The starting design was a 66-residue helical minibinder set against a scytalone dehydratase-like domain-containing protein from Aureobasidium.

Target sequence: MSSISQYESELRQLSWLWAYCYDTKDWEKLHTICSSEFKMFYGELDPHLGDKTVPVEDFIAEMSAKTALGDARLKTQHFLGAVMFEQGEEEGTATGTWQVQGLHRRFKDDGEVVRWNAYNYVQHFYRKDGQGQWKLDGLKPSRPLFMDGKPGDVIGDF

Starting binder: MKKKKFTIRDLFDKFGDIDSILDFLDKYENDPDALDEIFKDSDLSPEEAEELISKFLFKIFFVFFI

A model of the two together, with the target as the first chain:
């Protein structure tokens, strides 16, 4: 039985890359670090919606849309703080519960800058693939501890 | 009389501040029929309403709460 401490540095690198890919809009790199089937956990919002597993391409298509992070005028930084790692129920799986600050700024053409920030604990899920490489397997945000700004102000035109 | 097409922008306008987002999440968690109330006067089919709320929740959870 492997101790989770033996692979923590690999998990930290995956989550750092996740934040970096979001912030630099590097969707190709994000694809390479994720499992081919990606898990989206909605259970904290409403257990009746259920958790979903999608082809990672579908998750990335939604994240890279101009109504999401794909608009270059929407700039972000996702700060990762402390983490608690836990062994998963299946061999070759793990979770990390991260402190995250999601900072969002939209730079409008007229020079106005509007913002949205969320301060949250986000669970990252990890899984070894068939080649033994750790991948980001899913995400589970919770309700933010606190927020400022309006998210509608920072999204692009629909 | 013309109806405006109900869009995801309308959801963000309706739930565009912190308190209204939190109220929506609390109501939805405690009352599964709360979605019907949101869309009862809209021009959306049930399938369209479900898809719209799904995209709204995706943005809330995976764009803004992360």
């Amino acid at each position: 039985m492997s101790s989770i401490s033996q692979y923590e540095s690999e998990l930290r690198q995956l989550s750092w890359l996740w934040a970096y890919c979001y912030d630099t809009k590097d969707w190709e790199k994000l694809h390479t670090i994720c499992s081919s089937e990606f898990k989206m956990f909605y259970g904290e919002l409403d257990p009746h919606l259920g958790d979903k597993t999608v082809p990672v391409e579908d998750f990335i298509a939604e994240m890279s849309a101009k109504t999401a992070l794909g608009d270059a005028r929407l700039k972000t930084q996702h700060f990762l703080g402390a983490v608690m790692f836990e062994q998963g129920e299946e061999e070759g799986t793990a979770t990390g519960t991260w402190q995250v600050q999601g900072l969002h700024r939209r730079f409008k053409d007229d020079g106005e800058v509007v913002r949205w920030n969320a301060y949250n604990y986000v669970q990252h899920f990890y899984r070894k693939d068939g080649q033994g490489q750790w991948k980001l397997d899913g995400l589970k945000p919770s309700r933010p501890l606190f927020m400022d700004g309006k998210p509608g102000d920072v999204i692009g035109d629909f | 009389m013309k109806k405006k097409k109900f869009t995801i922008r309308d959801l963000f306008d309706k739930f565009g501040d912190i308190d209204s987002i939190l109220d929506f999440l609390d109501k939805y968690e405690n009352d599964p029929d709360a979605l019907d109330e949101i869309f009862k006067d809209s021009d959306l089919s049930p399938e369209e309403a479900e898809e719209l709320i799904s995209k709204f929740l995706f943005k809330i959870f995976f764009v803004f709460f992360i």

The binder's fourth helix and hydrophobic tail, from F58 to I66, lay in a pocket lined by target W18, M40, Y42, L139 and P141. Its first helix rested on the target's stretch from P151 to F158, and its second met target D46, R143 and M147. All structures and binding outcomes here were predicted, and none was measured.

The first mutant combined R9->N, F62->K and I66->V. Binder R9 had hydrogen-bonded to the backbone of target G152, while binder F62 and I66 filled the pocket. The predicted verdict was reduced binding. No reliable pose emerged. Burying a lysine among nonpolar residues was a plausible cause, though the substitutions were not separated.

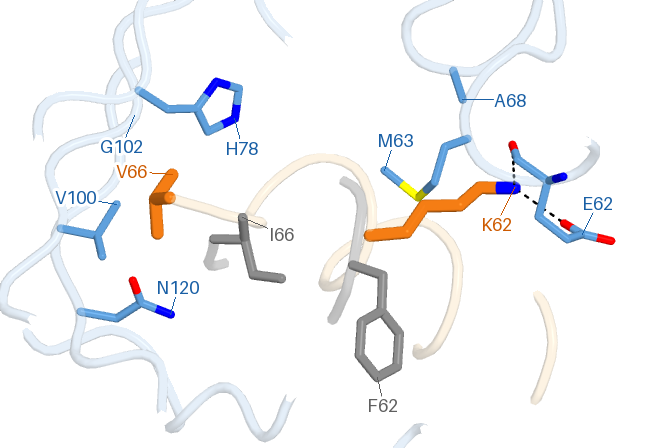
I66->V and F62->K near target E62, M63, H78 and V100, with old side chains gray, new ones orange and target residues blue. Throughout, dashed lines are the polar contacts of just the one model drawn; the text counts only contacts that most of the models share.

Next came D17->E with I18->F. Binder D17 had no steady partner, and I18 lay against target M147. The prediction classed this mutant as affinity-reducing. Its placement was uncertain, leaving no contacts to explain why.

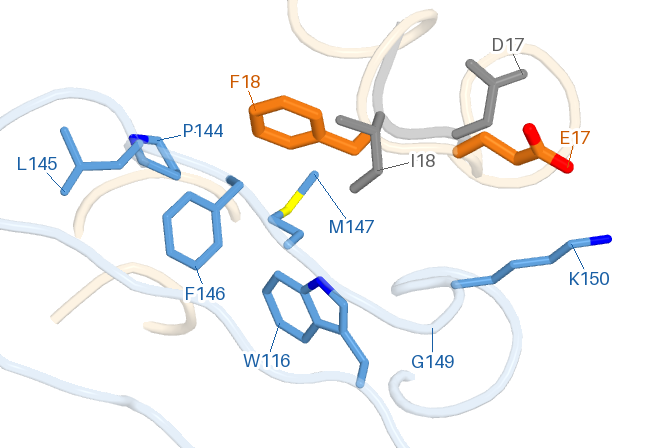
I18->F and D17->E near target W116, F146 and M147.

I18->Q altered that same neighbor of target M147 alone. For this variant, the predicted affinity held steady. Glutamine still touched M147, suggesting that the position did not require a hydrophobic side chain. The starting design remained the current lead.

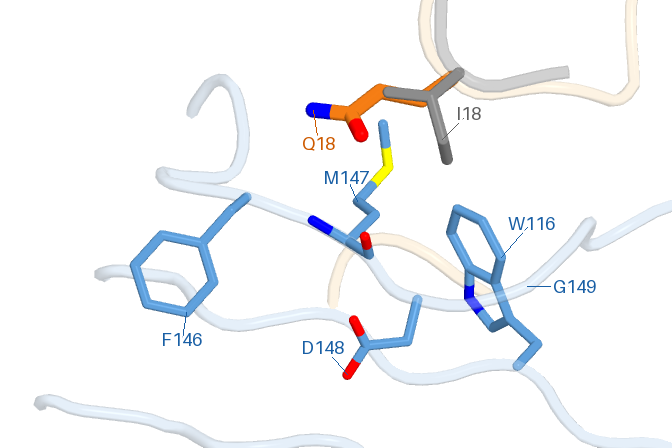
I18->Q near target W116, F146 and M147.

R9->Q and F12->Q changed the first helix, where R9 had touched target G152, I155 and F158, and F12 had covered target P151, G152 and I155. Carrying both, the modelled complex appeared less stable than the current lead. The binder found no dependable position, perhaps because glutamine covered this largely nonpolar patch poorly.

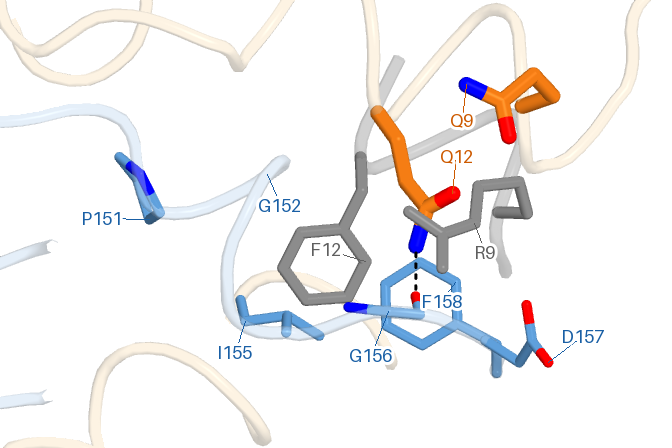
F12->Q and R9->Q near target P151, G152, I155 and F158.

Another mutant joined D26->S, L57->F and I66->V. Binder D26 had formed a salt bridge with target R143, L57 had touched target L49, and I66 had reached target W18, V122, L139 and P141. The computed binding call was a loss. Serine gave up the bridge, phenylalanine only grazed target D46 and L49, and valine no longer reached V122. Any of these could have contributed.

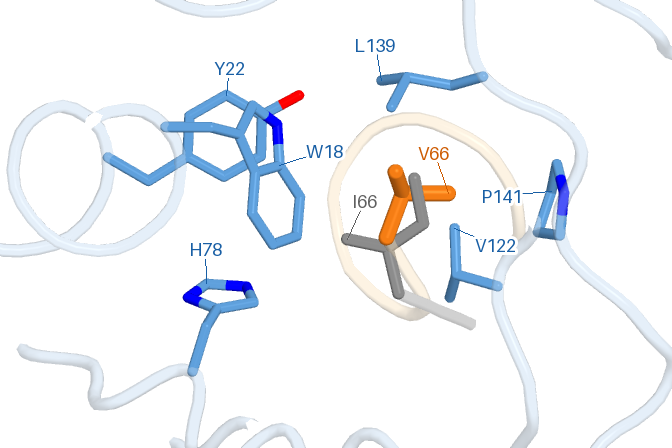
I66->V near target W18, V122, L139 and P141.

K55->A and I66->A shortened the binder's salt-bridge partner for target E62 and its terminal pocket residue. Predicted affinity matched the current lead, which was kept. The bridge vanished and A66 touched only target P141, so neither the bridge nor a large terminal side chain seemed essential in this pose.

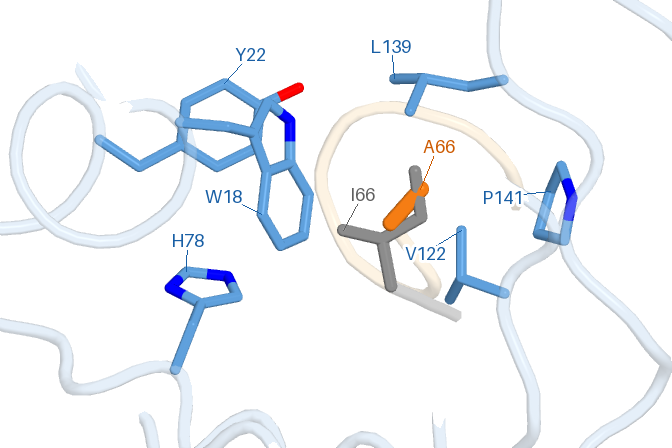
I66->A near target W18, V122, L139 and P141.

K59->G removed a fourth-helix side chain that had lain against target T67 and hydrogen-bonded to it. The predicted verdict was weaker binding, with no trustworthy pose. Besides erasing that contact, glycine may have loosened the helix leading into the pocket.

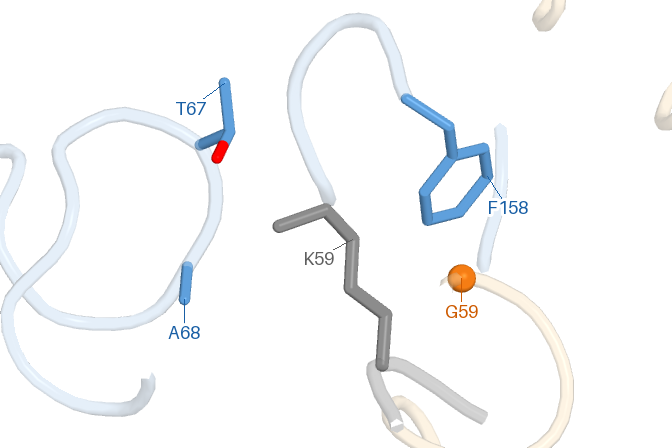
K59->G near target T67, A68 and F158.

S54->D placed a charge on the same helix, where serine had no steady target contact. The mutant was classed as affinity-neutral in the prediction and was not retained. Aspartate merely brushed target L49 and K52, apparently too lightly to matter.

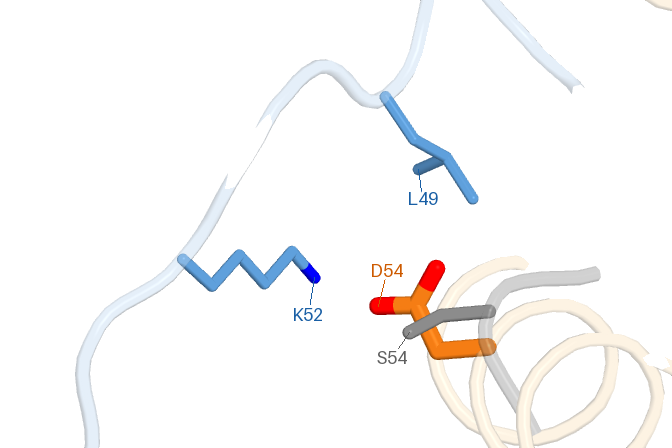
S54->D near target L49 and K52.

I18->E, L22->F and E50->M arrived together. Binder I18 and L22 had both touched target M147, whereas E50 had no steady partner. For this variant, the predicted affinity improved, and it became the current lead. E18 kept the M147 contact, F22 spread across target R143, P144 and M147, and M50 remained unengaged. The broader aromatic surface offered a likely reason, although no mutant isolated it.

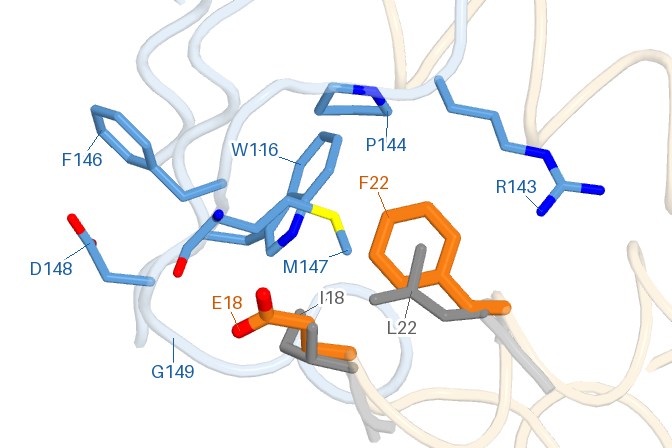
L22->F and I18->E near target R143, P144, F146 and M147.

E18->R then reversed the binder's charge beside target M147. The modelled complex appeared less stable than the current lead. Arginine still touched M147, but binder Y28 and L57 lost target L45, and binder E29 lost a salt bridge with target R143. Since isoleucine and glutamine had performed alike here, arginine's positive charge or length may have disturbed the fit.

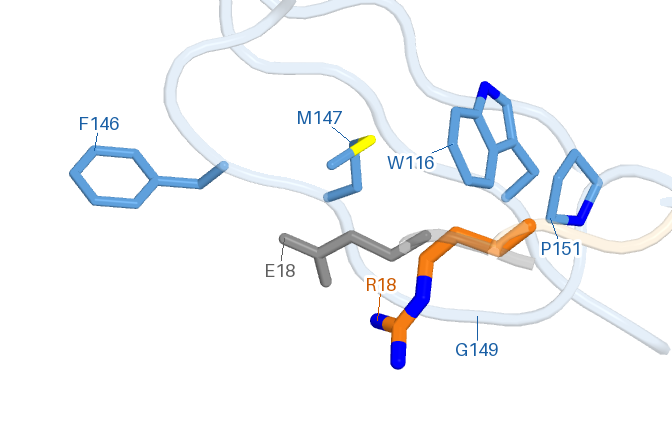
E18->R near target W116, F146 and M147.

The following mutant carried R9->N, F65->W and I66->N. In the current lead, R9 formed a salt bridge with target D157, F65 lay against target W116, R143, P144 and M147, and I66 touched target W18, V122 and L139. The computed binding call was a large loss. N9 traded the bridge for a backbone hydrogen bond, W65 added target A118, and N66 lost W18. Placing a polar amide among nonpolar pocket residues may have been costly.

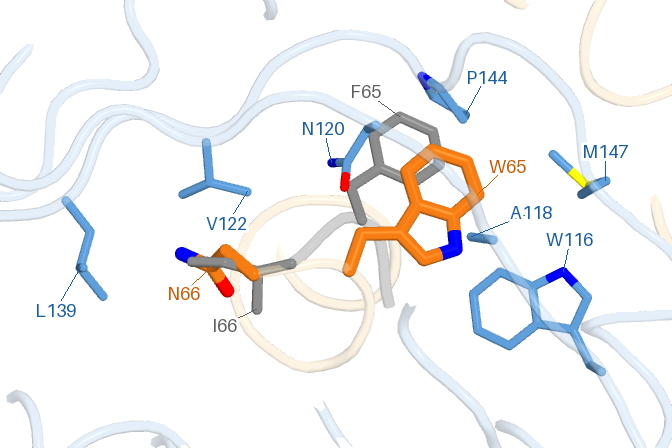
F65->W and I66->N near target W116, A118, V122 and L139.

G16->P was paired with S54->D. The backbone of binder G16, in a loop, had hydrogen-bonded to that of target G152, and S54 had skimmed target L49. Predicted affinity increased, making this the current lead. The pose shifted: P16 met target K150, and D54 hydrogen-bonded to target H48 despite the nearby negative charge of target D46. Because S54->D alone had been neutral earlier, the gain may have depended on proline stiffening the loop or on the changed background.

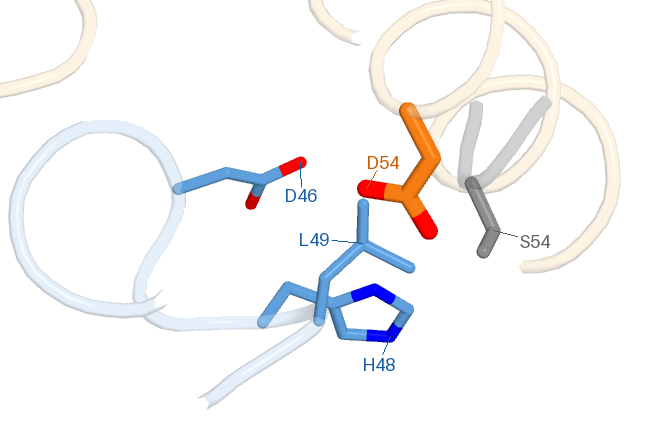
S54->D near target D46, H48 and L49.

Y28->L and D54->E both changed residues facing one target loop. Binder Y28 had hydrogen-bonded to target D46 and leaned on target P47, while D54 engaged target H48 and L49. The predicted verdict was greatly reduced binding. The pose moved, and neither replacement held a steady contact. Leucine lacked the hydroxyl and glutamate had a different reach, so together they probably released this loop.

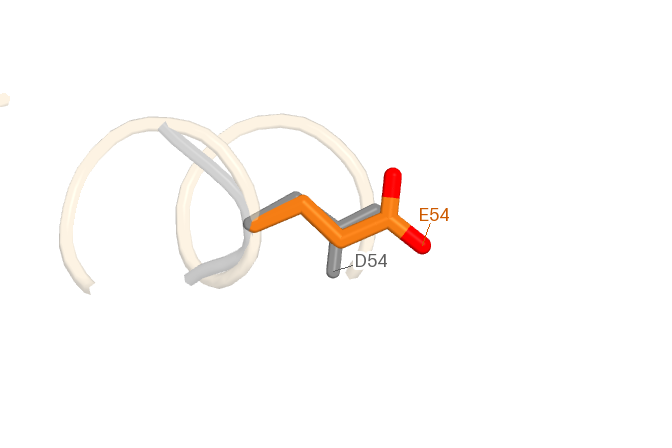
D54->E, with the old binder laid onto the new pose and no target residue near enough to draw.

F64->G stripped a tail side chain that had touched target A68, L69, L74, H104, W116 and I155. The prediction classed the mutant as affinity-enhancing, and it became the current lead. G64 kept the backbone hydrogen bond to target H78. Elsewhere, binder R9 regained its bridge with target D157 and binder F58 reached target M63, though the first helix lost target F158. The ring may have crowded the pocket, or glycine may have let the tail settle better.

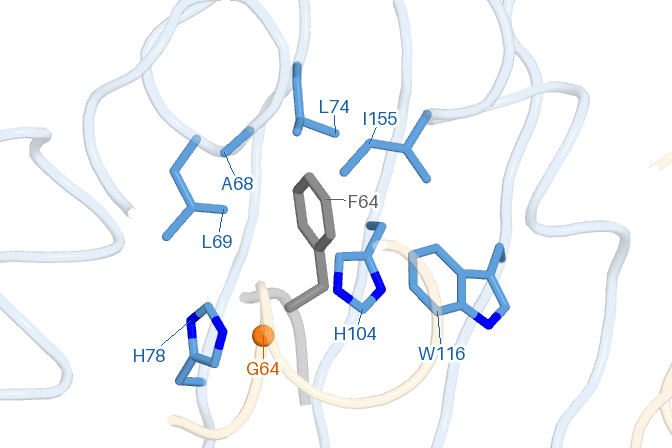
F64->G near target L69, H78, H104 and W116.

E18->Q was combined with I66->N. Binder E18 had touched target F146 and M147, and I66 now lay against target M40, F41, Y42, L139 and P141. For this variant, the predicted affinity declined. Q18 preserved glutamate's contacts, including a hydrogen bond to the M147 backbone. N66 left its nonpolar neighbors for target W18 and a hydrogen bond to target H78, making it the likelier cause.

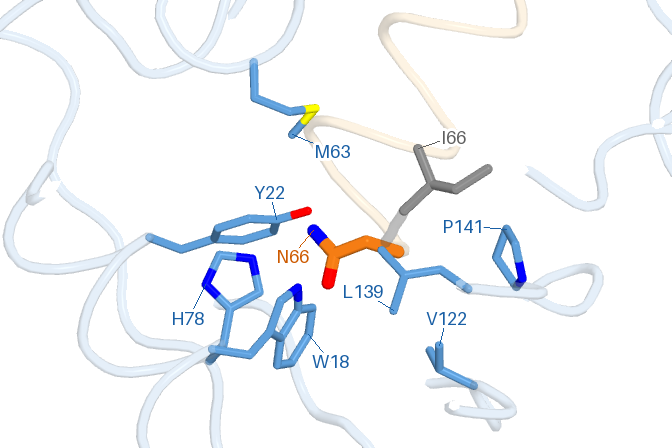
I66->N near target W18, H78, L139 and P141.

R9->N and F65->W were then tried with I66 intact. Binder R9 had bonded to target G152 and D157, and F65 had touched target V100, A118, N120 and V122. Carrying both, the modelled complex appeared as stable as the current lead, which was kept. N9 held only the D157 backbone, while W65 added target G102 and P141. This tolerance further implicated I66->N in the earlier large loss, although the background differed.

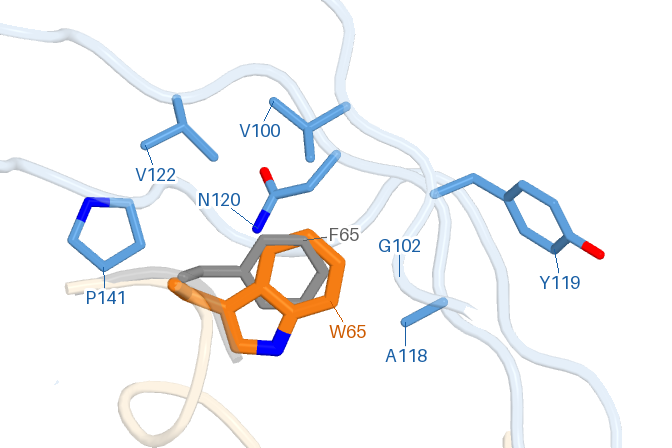
F65->W near target V100, G102, A118 and V122.

The best design overall was the one obtained with F64->G, which also carried G16->P, I18->E, L22->F, E50->M and S54->D. Its predicted binding was far better than that of the start, and its interface was modelled with confidence.

Final binder: MKKKKFTIRDLFDKFPDEDSIFDFLDKYENDPDALDEIFKDSDLSPEEAMELIDKFLFKIFFVGFI

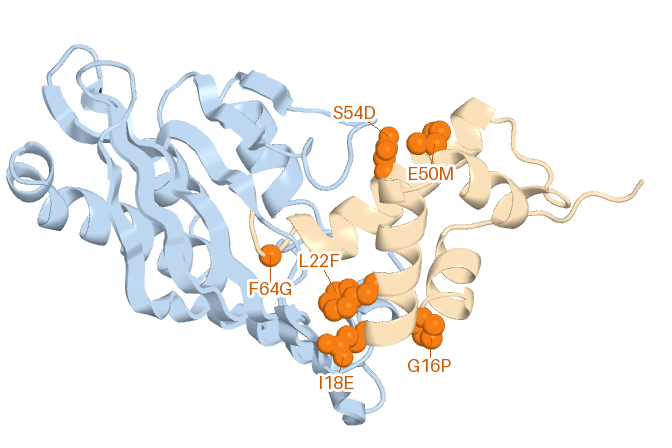
The whole final complex, with the target pale blue, the binder pale orange and side chains differing from the start as orange spheres.

For this target, the predictions favored a nonpolar core with room for the tail to settle. Binder F58, F61, F62 and I66 covered the pocket around target Y42, L45 and P141, and an aromatic residue at binder position 65 faced target V100 and V122. Glycine suited position 64 better than phenylalanine, while K59 was worth keeping at the pocket's edge.

Around that core, the favored designs put binder F12 on target P151, and F22 with E18 on target F146 and M147. Binder D26 paired with target R143, and Y28 and D54 hydrogen-bonded to the target's loop from D46 to H48, though these roles were inferred from combined substitutions. The predictions argued most directly against arginine at binder position 18 and glycine at 59. Less directly, they disfavored lysine at 62, asparagine at 66, and replacing Y28 and D54 together.